# Shaping a minibinder against a DUF2487 family protein

Our target was a DUF2487 family protein from Bacillaceae. The site ran from a strand, through a loop, onto a helical surface that mixed nonpolar and charged side chains.

The target sequence: MKWNVKDVELFIREKEYVDTALIPLLPVDFGANMKRAAEQGEFIQLLSMHLERQFKGRLVLLPSITYLQEPEVEGEILSSWRVQAKEGGFSHVFFLTADKRWNSLGEEELGSFFYVPSIPLEHMEEQYKHAAMEDQLKSLIPKMIKNWG

The starting binder, a 94-residue miniprotein: NKLVEKFLKKAEKLVKRLEKFVENDEPLQDLLKFAKKFGKHVKKIGGTTDDAKFFVFLLKHIAELVEDESAEKLRQDIQNLFEEVSKQEEKMNQ

The predicted pose of the binder on its target:
């Protein structure tokens, strides 16, 4: 499911089965890391779409959270999203990032947090993009299943 | 084919050096495993210089994610191979 009126109406009816919010984290940088931030964002957006397809019956892909600053400064915003999403009926809130700096905050503070190092998509031929995303899912899916319990 | 195979052999040696730097980093290990699968695929299908260039680019990308200063020589050796492959790829596409 995705974040639109039609799917949200379905979520409200099916919340016994659809219980997970997937929230992609997208870096924005206006300095020396501008290209790296854009590359990480492209990767996370594509990976999140593949995750949504894999788990259509269980998760809702929320709008991405964009951030400018170090994770330590931005962490309170994610905590507010987690709390409000849980109050809204999501038993699980998964954050997805290609930015390893989020690892220092961990599951204890932000809940279930999934780090995947980016693959640069701009140089990848289109025929390999699907296979690359599916390969990354093979590593990520067991970690998500473990978090669901 | 012989040129691509030469580049793949050089890249495989760099993979072995890179494995030591990621041995305690499961996410980077997984990314390196993908790169190795890609390299084997290119070798199996008799891939192009474009395919070899992308394989070396993946290794360059992984080495940049290794923030250890002791990996600087490895990053430079990968960069040098990337430049060599890129020059030959340009010639082959003319």
């Amino acid at each position: 499911m995705k974040w639109n009126v039609k799917d949200v109406e379905l979520f409200i009816r099916e919340k016994e089965y659809v219980d997970t919010a997937l929230i992609p984290l997208l870096p924005v940088d206006f300095g020396a890391n501008m290209k790296r931030a854009a590359e990480q964002g492209e990767f996370i957006q594509l990976l999140s779409m593949h995750l949504e397809r894999q788990f259509k019956g269980r998760l809702v892909l929320l709008p991405s959270i964009t951030y400018l600053q170090e994770p330590e400064v931005e962490g309170e915003i994610l905590s507010s999203w987690r709390v409000q999403a849980k109050e809204g009926g999501f038993s699980h809130v998964f954050f997805l990032t290609a930015d390893k700096r989020w690892n220092s905050l961990g599951e204890e503070e932000l809940g279930s947090f999934f780090y995947v190092p980016s693959i640069p998509l701009e140089h990848m031929e289109e025929q390999y993009k699907h296979a690359a995303m599916e390969d990354q899912l093979k590593s990520l899916i067991p970690k998500m299943i473990k978090n669901w319990g | 084919n012989k040129l691509v195979e030469k580049f793949l052999k050089k890249a495989e040696k760099l993979v072995k050096r890179l494995e030591k730097f990621v041995e305690n980093d499961e996410p980077l290990q997984d990314l390196l495993k993908f790169a190795k699968k890609f390299g084997k695929h290119v070798k199996k299908i008799g891939g192009t210089t474009d395919d070899a260039k992308f394989f070396v680019f993946l290794l360059k990308h992984i080495a940049e994610l290794v923030e250890d200063e002791s990996a600087e020589k490895l990053r430079q050796d990968i960069q040098n191979l990337f430049e060599e492959v890129s020059k030959q790829e340009e010639k082959m596409n003319q």

At the start, the binder's second helix laid Leu31 against target Ile119, Phe34 against target Ile119, Met124, Ala132 and Asp135, and Phe38 against target Tyr128. Its third helix covered the target loop with Phe54, Phe57 and His61.

Every structure and binding effect here was computed, and none was measured. Each candidate was made from the best design so far, which we will call the parent, and mutations were always in the binder.

## 1. Leu58Val/His61Tyr

Under Leu58Val/His61Tyr, predicted affinity moved sharply downward. In the parent, His61 had hydrogen-bonded to the backbone of target Ser118 and rested on Pro120, which binder Leu58 grazed. The candidate had no reliable pose, so we can only infer that a bulkier ring, a shorter neighbour or both suited this loop poorly.

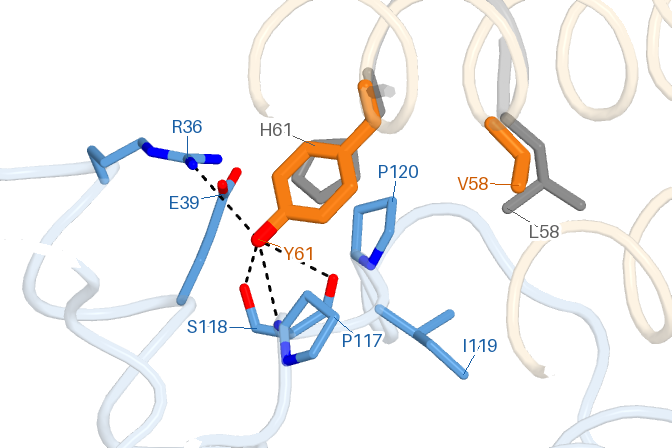
His61Tyr and Leu58Val near target Ser118 and Pro120, with old side chains gray, new ones orange and target residues blue. Only one of the repeated predictions is pictured each time, with dashes for its possible hydrogen bonds; only those that persist from model to model count as bonds in the text.

## 2. Leu31Asn/Glu67Asp

The Leu31Asn/Glu67Asp candidate's modelled affinity sank far below the parent's. Binder Leu31 had covered target Ile119, and binder Glu67 had formed a salt bridge with target Lys100. No dependable pose emerged. Burying a polar amide against isoleucine may have been costly, although the shorter acid could also have contributed.

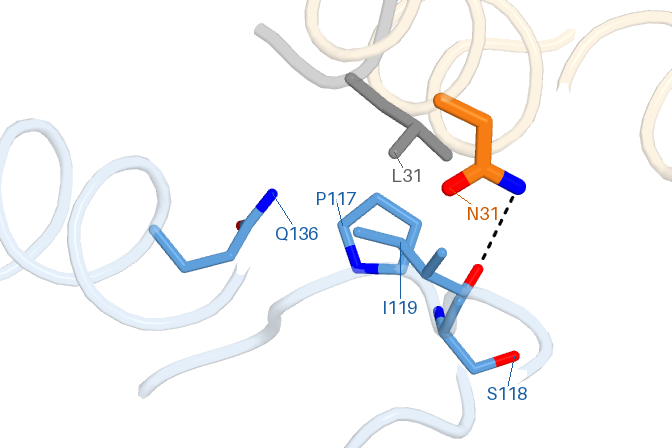
Leu31Asn beside target Pro117 and Ile119.

## 3. Phe54Met/Phe57Asn/His61Trp

Phe54Met/Phe57Asn/His61Trp was expected to weaken the complex. The parent's three rings had lined the target loop at Pro120, His123 and Met124. Replacing them together plausibly disturbed that fit, but the candidate could not be placed with confidence, and no single mutation could be blamed.

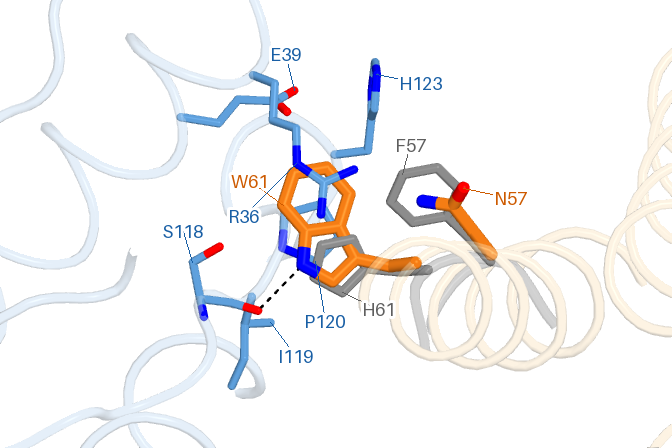
His61Trp and Phe57Asn near target Ser118, Pro120 and His123.

## 4. Lys37Leu/Phe54Tyr

Per the model, binding after Lys37Leu/Phe54Tyr moved far upward, and this candidate became the parent. Binder Tyr54 kept the ring's contacts with target His123 and Met124 and added a hydrogen bond to the Pro120 backbone. Elsewhere, binder Asp51 gained a hydrogen bond to target Tyr128, and binder Leu58 settled against target Pro120.

Binder Leu37 gave up the salt bridge to target Asp135, and some packing against target Met124 and Ser139 went too. The new hydroxyl offered the likeliest explanation for the gain, though it was never tested alone.

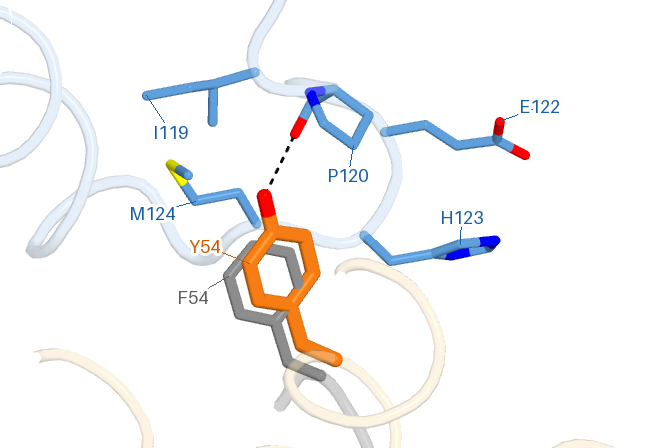
Phe54Tyr among target Pro120, His123 and Met124.

## 5. Glu26Tyr/Phe34Thr

Under Glu26Tyr/Phe34Thr, computed affinity dropped steeply. Binder Thr34 still met target Ala132 and Asp135 and gained a hydrogen bond to Gln136, but it no longer reached Ile119. Binder Tyr26 lost the glutamate's faint contact with target Lys143. The new polar bond apparently could not repay the loss of a large nonpolar ring.

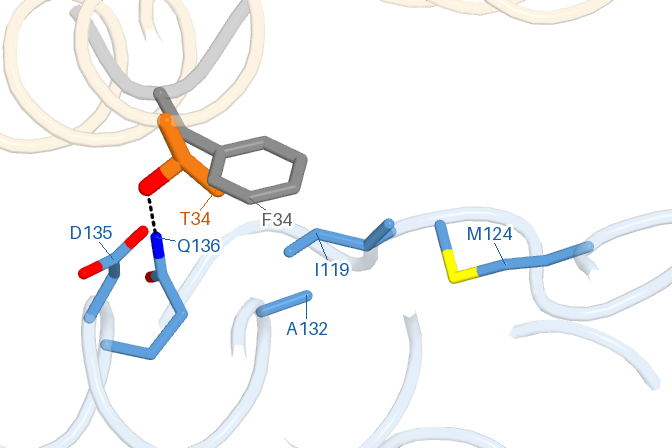
Phe34Thr facing target Ile119, Ala132 and Gln136.

## 6. Phe57Glu/His61Asn

The Phe57Glu/His61Asn candidate's predicted affinity fell far below the parent's. Binder Phe57 had lain across target Pro120, Glu122 and His123, while binder His61 hydrogen-bonded to target Ser118. With no trustworthy pose, the reasons stayed tentative: the new acid may have repelled target Glu122, and asparagine may have lacked histidine's reach.

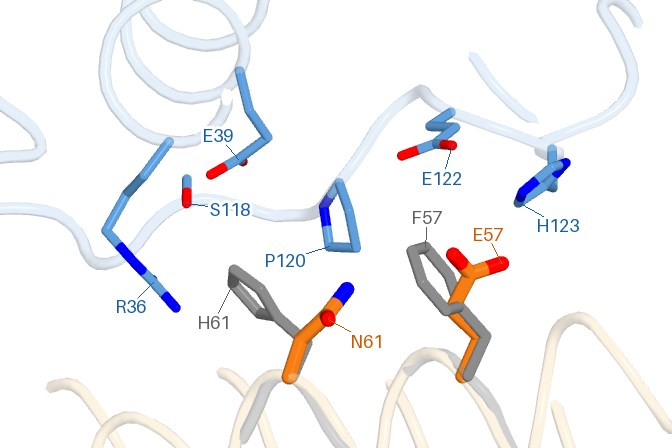
His61Asn and Phe57Glu, laid onto the parent's pose, near target Ser118, Pro120 and Glu122.

## 7. Phe38Asn/Phe57Met

Note that Phe38Asn/Phe57Met was expected to weaken the complex greatly. It removed one binder ring from target Tyr128 and another from the target loop, and left no convincing pose. Methionine is nonpolar but flexible, and asparagine is small and polar, so perhaps neither could stand in for a flat aromatic face.

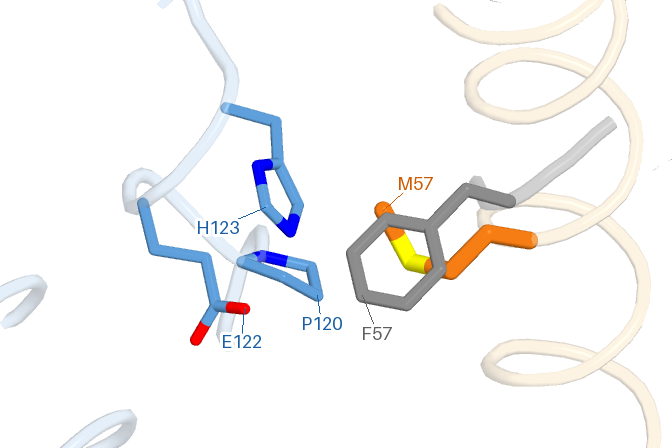
Phe57Met beside target Pro120, Glu122 and His123.

## 8. Phe34Gln/His41Val

Per the model, binding after Phe34Gln/His41Val moved far downward. The candidate's placement was uncertain. In the parent, His41 had only brushed target Tyr128, whereas Phe34 spanned target Ile119, Ala132 and Asp135. That made the swap of a ring for a polar chain the stronger suspect.

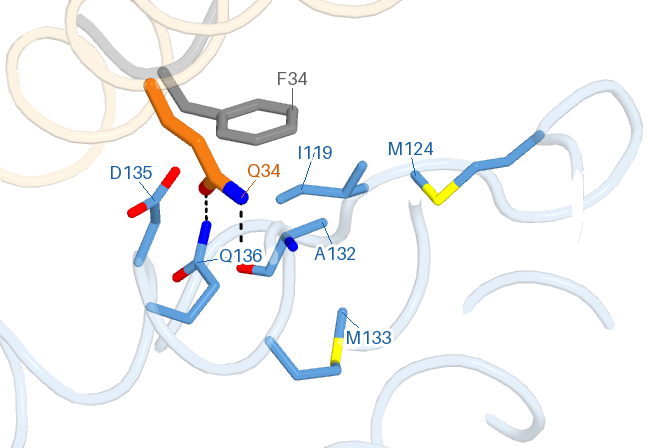
Phe34Gln near target Ile119, Ala132 and Asp135.

## 9. Phe34Tyr/Leu59Ile

Under Phe34Tyr/Leu59Ile, predicted affinity hardly moved, and the parent stayed. Binder Tyr34 met target Ile119, Ala132 and Asp135 just as phenylalanine had, while binder position 59 made no lasting contact either way. The six-membered ring seemed to be what counted, with the hydroxyl adding no evident benefit.

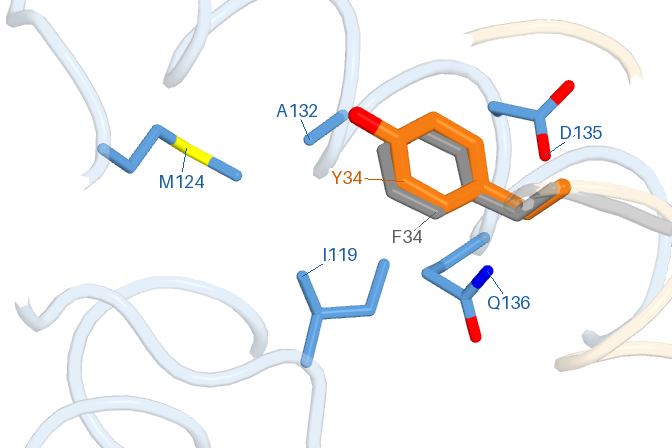
Phe34Tyr against target Ile119, Ala132 and Asp135.

## 10. Glu26Ser/Asp51Tyr

The Glu26Ser/Asp51Tyr candidate's computed affinity sank far below the parent's. Binder Tyr51 lost aspartate's hydrogen bond to target Tyr128, and binder Leu58 came off target Pro120. Yet the tyrosine leaned on target Tyr128 and Glu125, replacing charge repulsion from the latter with a hydrogen bond. Binder Ser26 still grazed target Lys143. These contacts did not explain so large a loss.

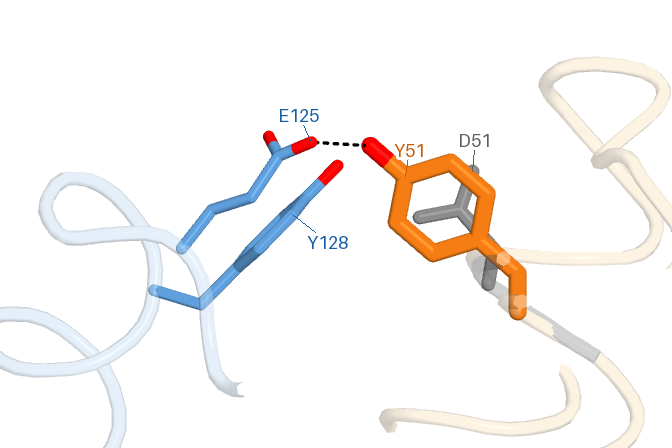
Asp51Tyr beside target Glu125 and Tyr128.

## 11. Asp30Asn/Leu37Lys/Asp51Glu

Asp30Asn/Leu37Lys/Asp51Glu was expected to strengthen the complex, and all three mutations were carried forward. Binder Glu51 kept the hydrogen bond to target Tyr128 and, being one carbon longer, also lay against it. Binder Lys37 restored the salt bridge to target Asp135, while binder Asn30, like the aspartate, made only glancing contact.

Binder Glu26 also paired with target Lys143, and binder His41 closed onto target Tyr128. Together these gains presumably outweighed the nearby like charges of target Glu125 and Lys138.

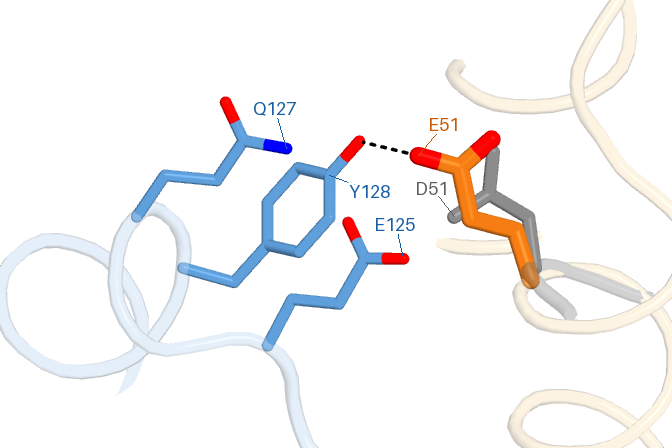
Asp51Glu near target Glu125, Gln127 and Tyr128.

## 12. Glu51Ala/Glu67Ser

Per the model, binding after Glu51Ala/Glu67Ser moved downward from the new parent. Binder Ala51 lost both the hydrogen bond and the packing with target Tyr128, and binder Ser67 lost a light touch on target Lys100. Relief from the repulsion of target Glu125 was apparently too little compensation.

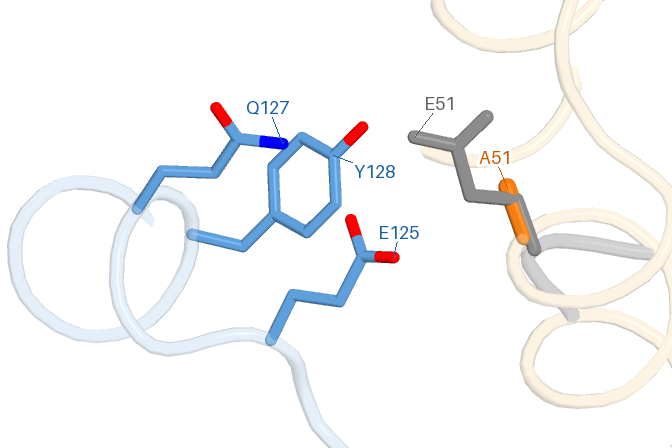
Glu51Ala opposite target Glu125 and Tyr128.

## 13. Phe34Trp/His61Met

Under Phe34Trp/His61Met, modelled affinity fell a long way. The binder adopted a different pose, with Trp34 hydrogen-bonded to the backbone of target Tyr17 and lying on target Gly57 and Arg58. Binder Met61 met target Phe55 and Ile141. An oversized ring, the missing hydrogen bonds to target Ser118 or both may have undermined the original arrangement.

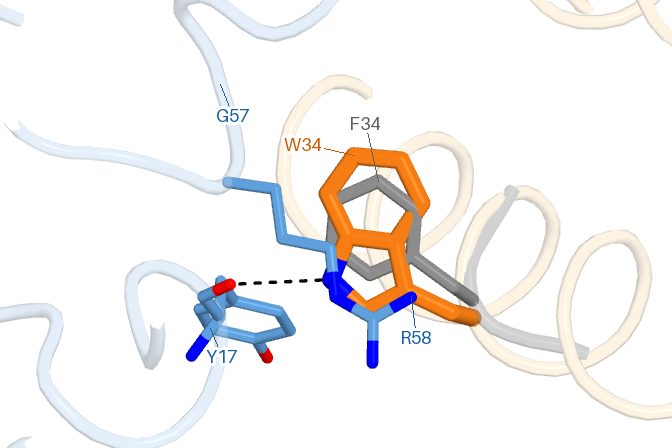
Phe34Trp near target Tyr17, Gly57 and Arg58, with the parent laid onto the new pose.

## 14. Leu31Val/Lys33Arg

The Leu31Val/Lys33Arg candidate's predicted affinity rose above the parent's, and it took over as parent. Binder Lys33 had made no stable contact, but arginine formed a salt bridge with target Asp135 and hydrogen-bonded to that residue's backbone and to target Ser139. Binder Val31 kept target Pro117 while releasing Ile119.

Binder Asn30 gained hydrogen bonds to target Gln136 and Ser139, and binder Glu67 settled against target Lys100. Arginine's several donors plausibly built this network, though the smaller valine may have helped the helix seat.

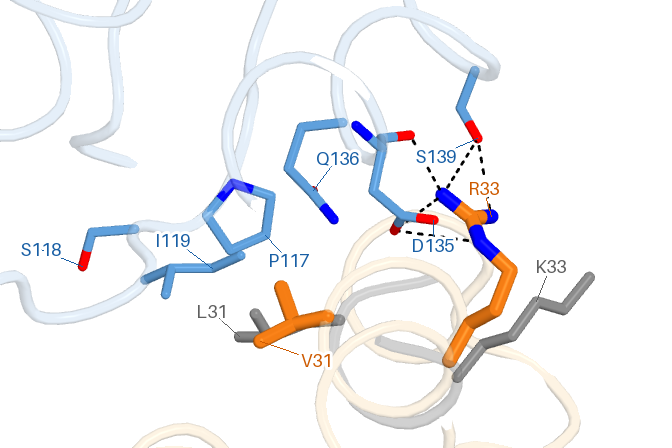
Leu31Val and Lys33Arg near target Pro117, Asp135 and Ser139.

## 15. Phe38Trp/Leu58Ile/Leu65Glu

Phe38Trp/Leu58Ile/Leu65Glu was expected to weaken the complex severely. Binder Trp38 stayed on target Tyr128, and binder Glu65 replaced leucine's faint contacts with a salt bridge to target Arg36 and a backbone hydrogen bond to target Lys100. However, binder Ile58 lost target Pro120, and binder Asn30 and Arg33 lost hydrogen bonds. Those losses seemingly outweighed the new pairing.

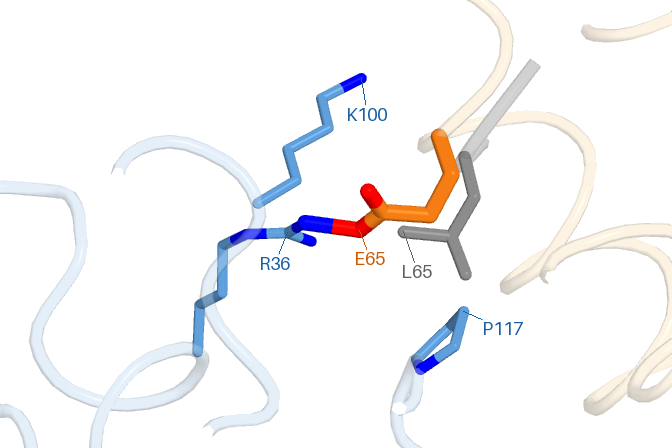
Leu65Glu beside target Arg36, Lys100 and Pro117.

## What this target wants

The best design was candidate 14, predicted to bind far better than the start. It carried Asp30Asn/Leu31Val/Lys33Arg/Asp51Glu/Phe54Tyr.

Its sequence: NKLVEKFLKKAEKLVKRLEKFVENDEPLQNVLRFAKKFGKHVKKIGGTTDEAKYFVFLLKHIAELVEDESAEKLRQDIQNLFEEVSKQEEKMNQ

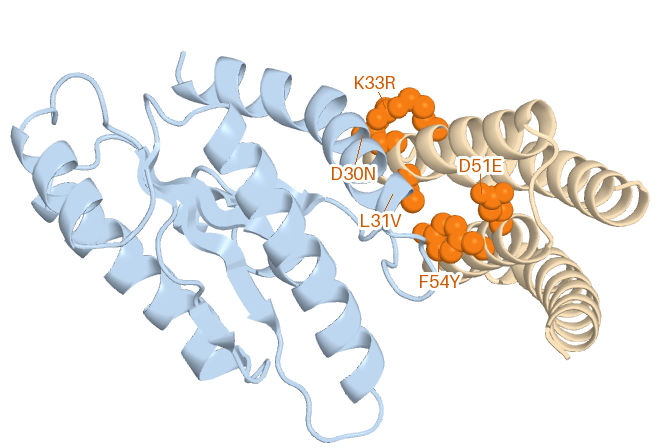
The final complex, with the target pale blue, the binder pale orange and side chains that differ from the start as orange spheres.

Because mutations always came in groups, the preferences at single positions remained inferences. Along the target loop, the predictions favored rings, some able to bond to backbone: binder Tyr54 and Phe57 around target Pro120 and His123, and binder His61 at target Ser118, with binder Leu58 alongside.

They also favored a nonpolar side chain at binder position 31, and phenylalanine or tyrosine at 34, between target Ile119 and Ala132. Target Tyr128 was best served by binder Phe38 and Glu51, and the polar patch around target Asp135 and Ser139 by binder Asn30, Arg33 and Lys37.

The predictions disfavored candidates that traded these rings for polar or flexible chains, enlarged them to tryptophan, or put valine or isoleucine at binder position 58. They favored modest changes that kept the aromatic packing and added hydrogen bonds around it.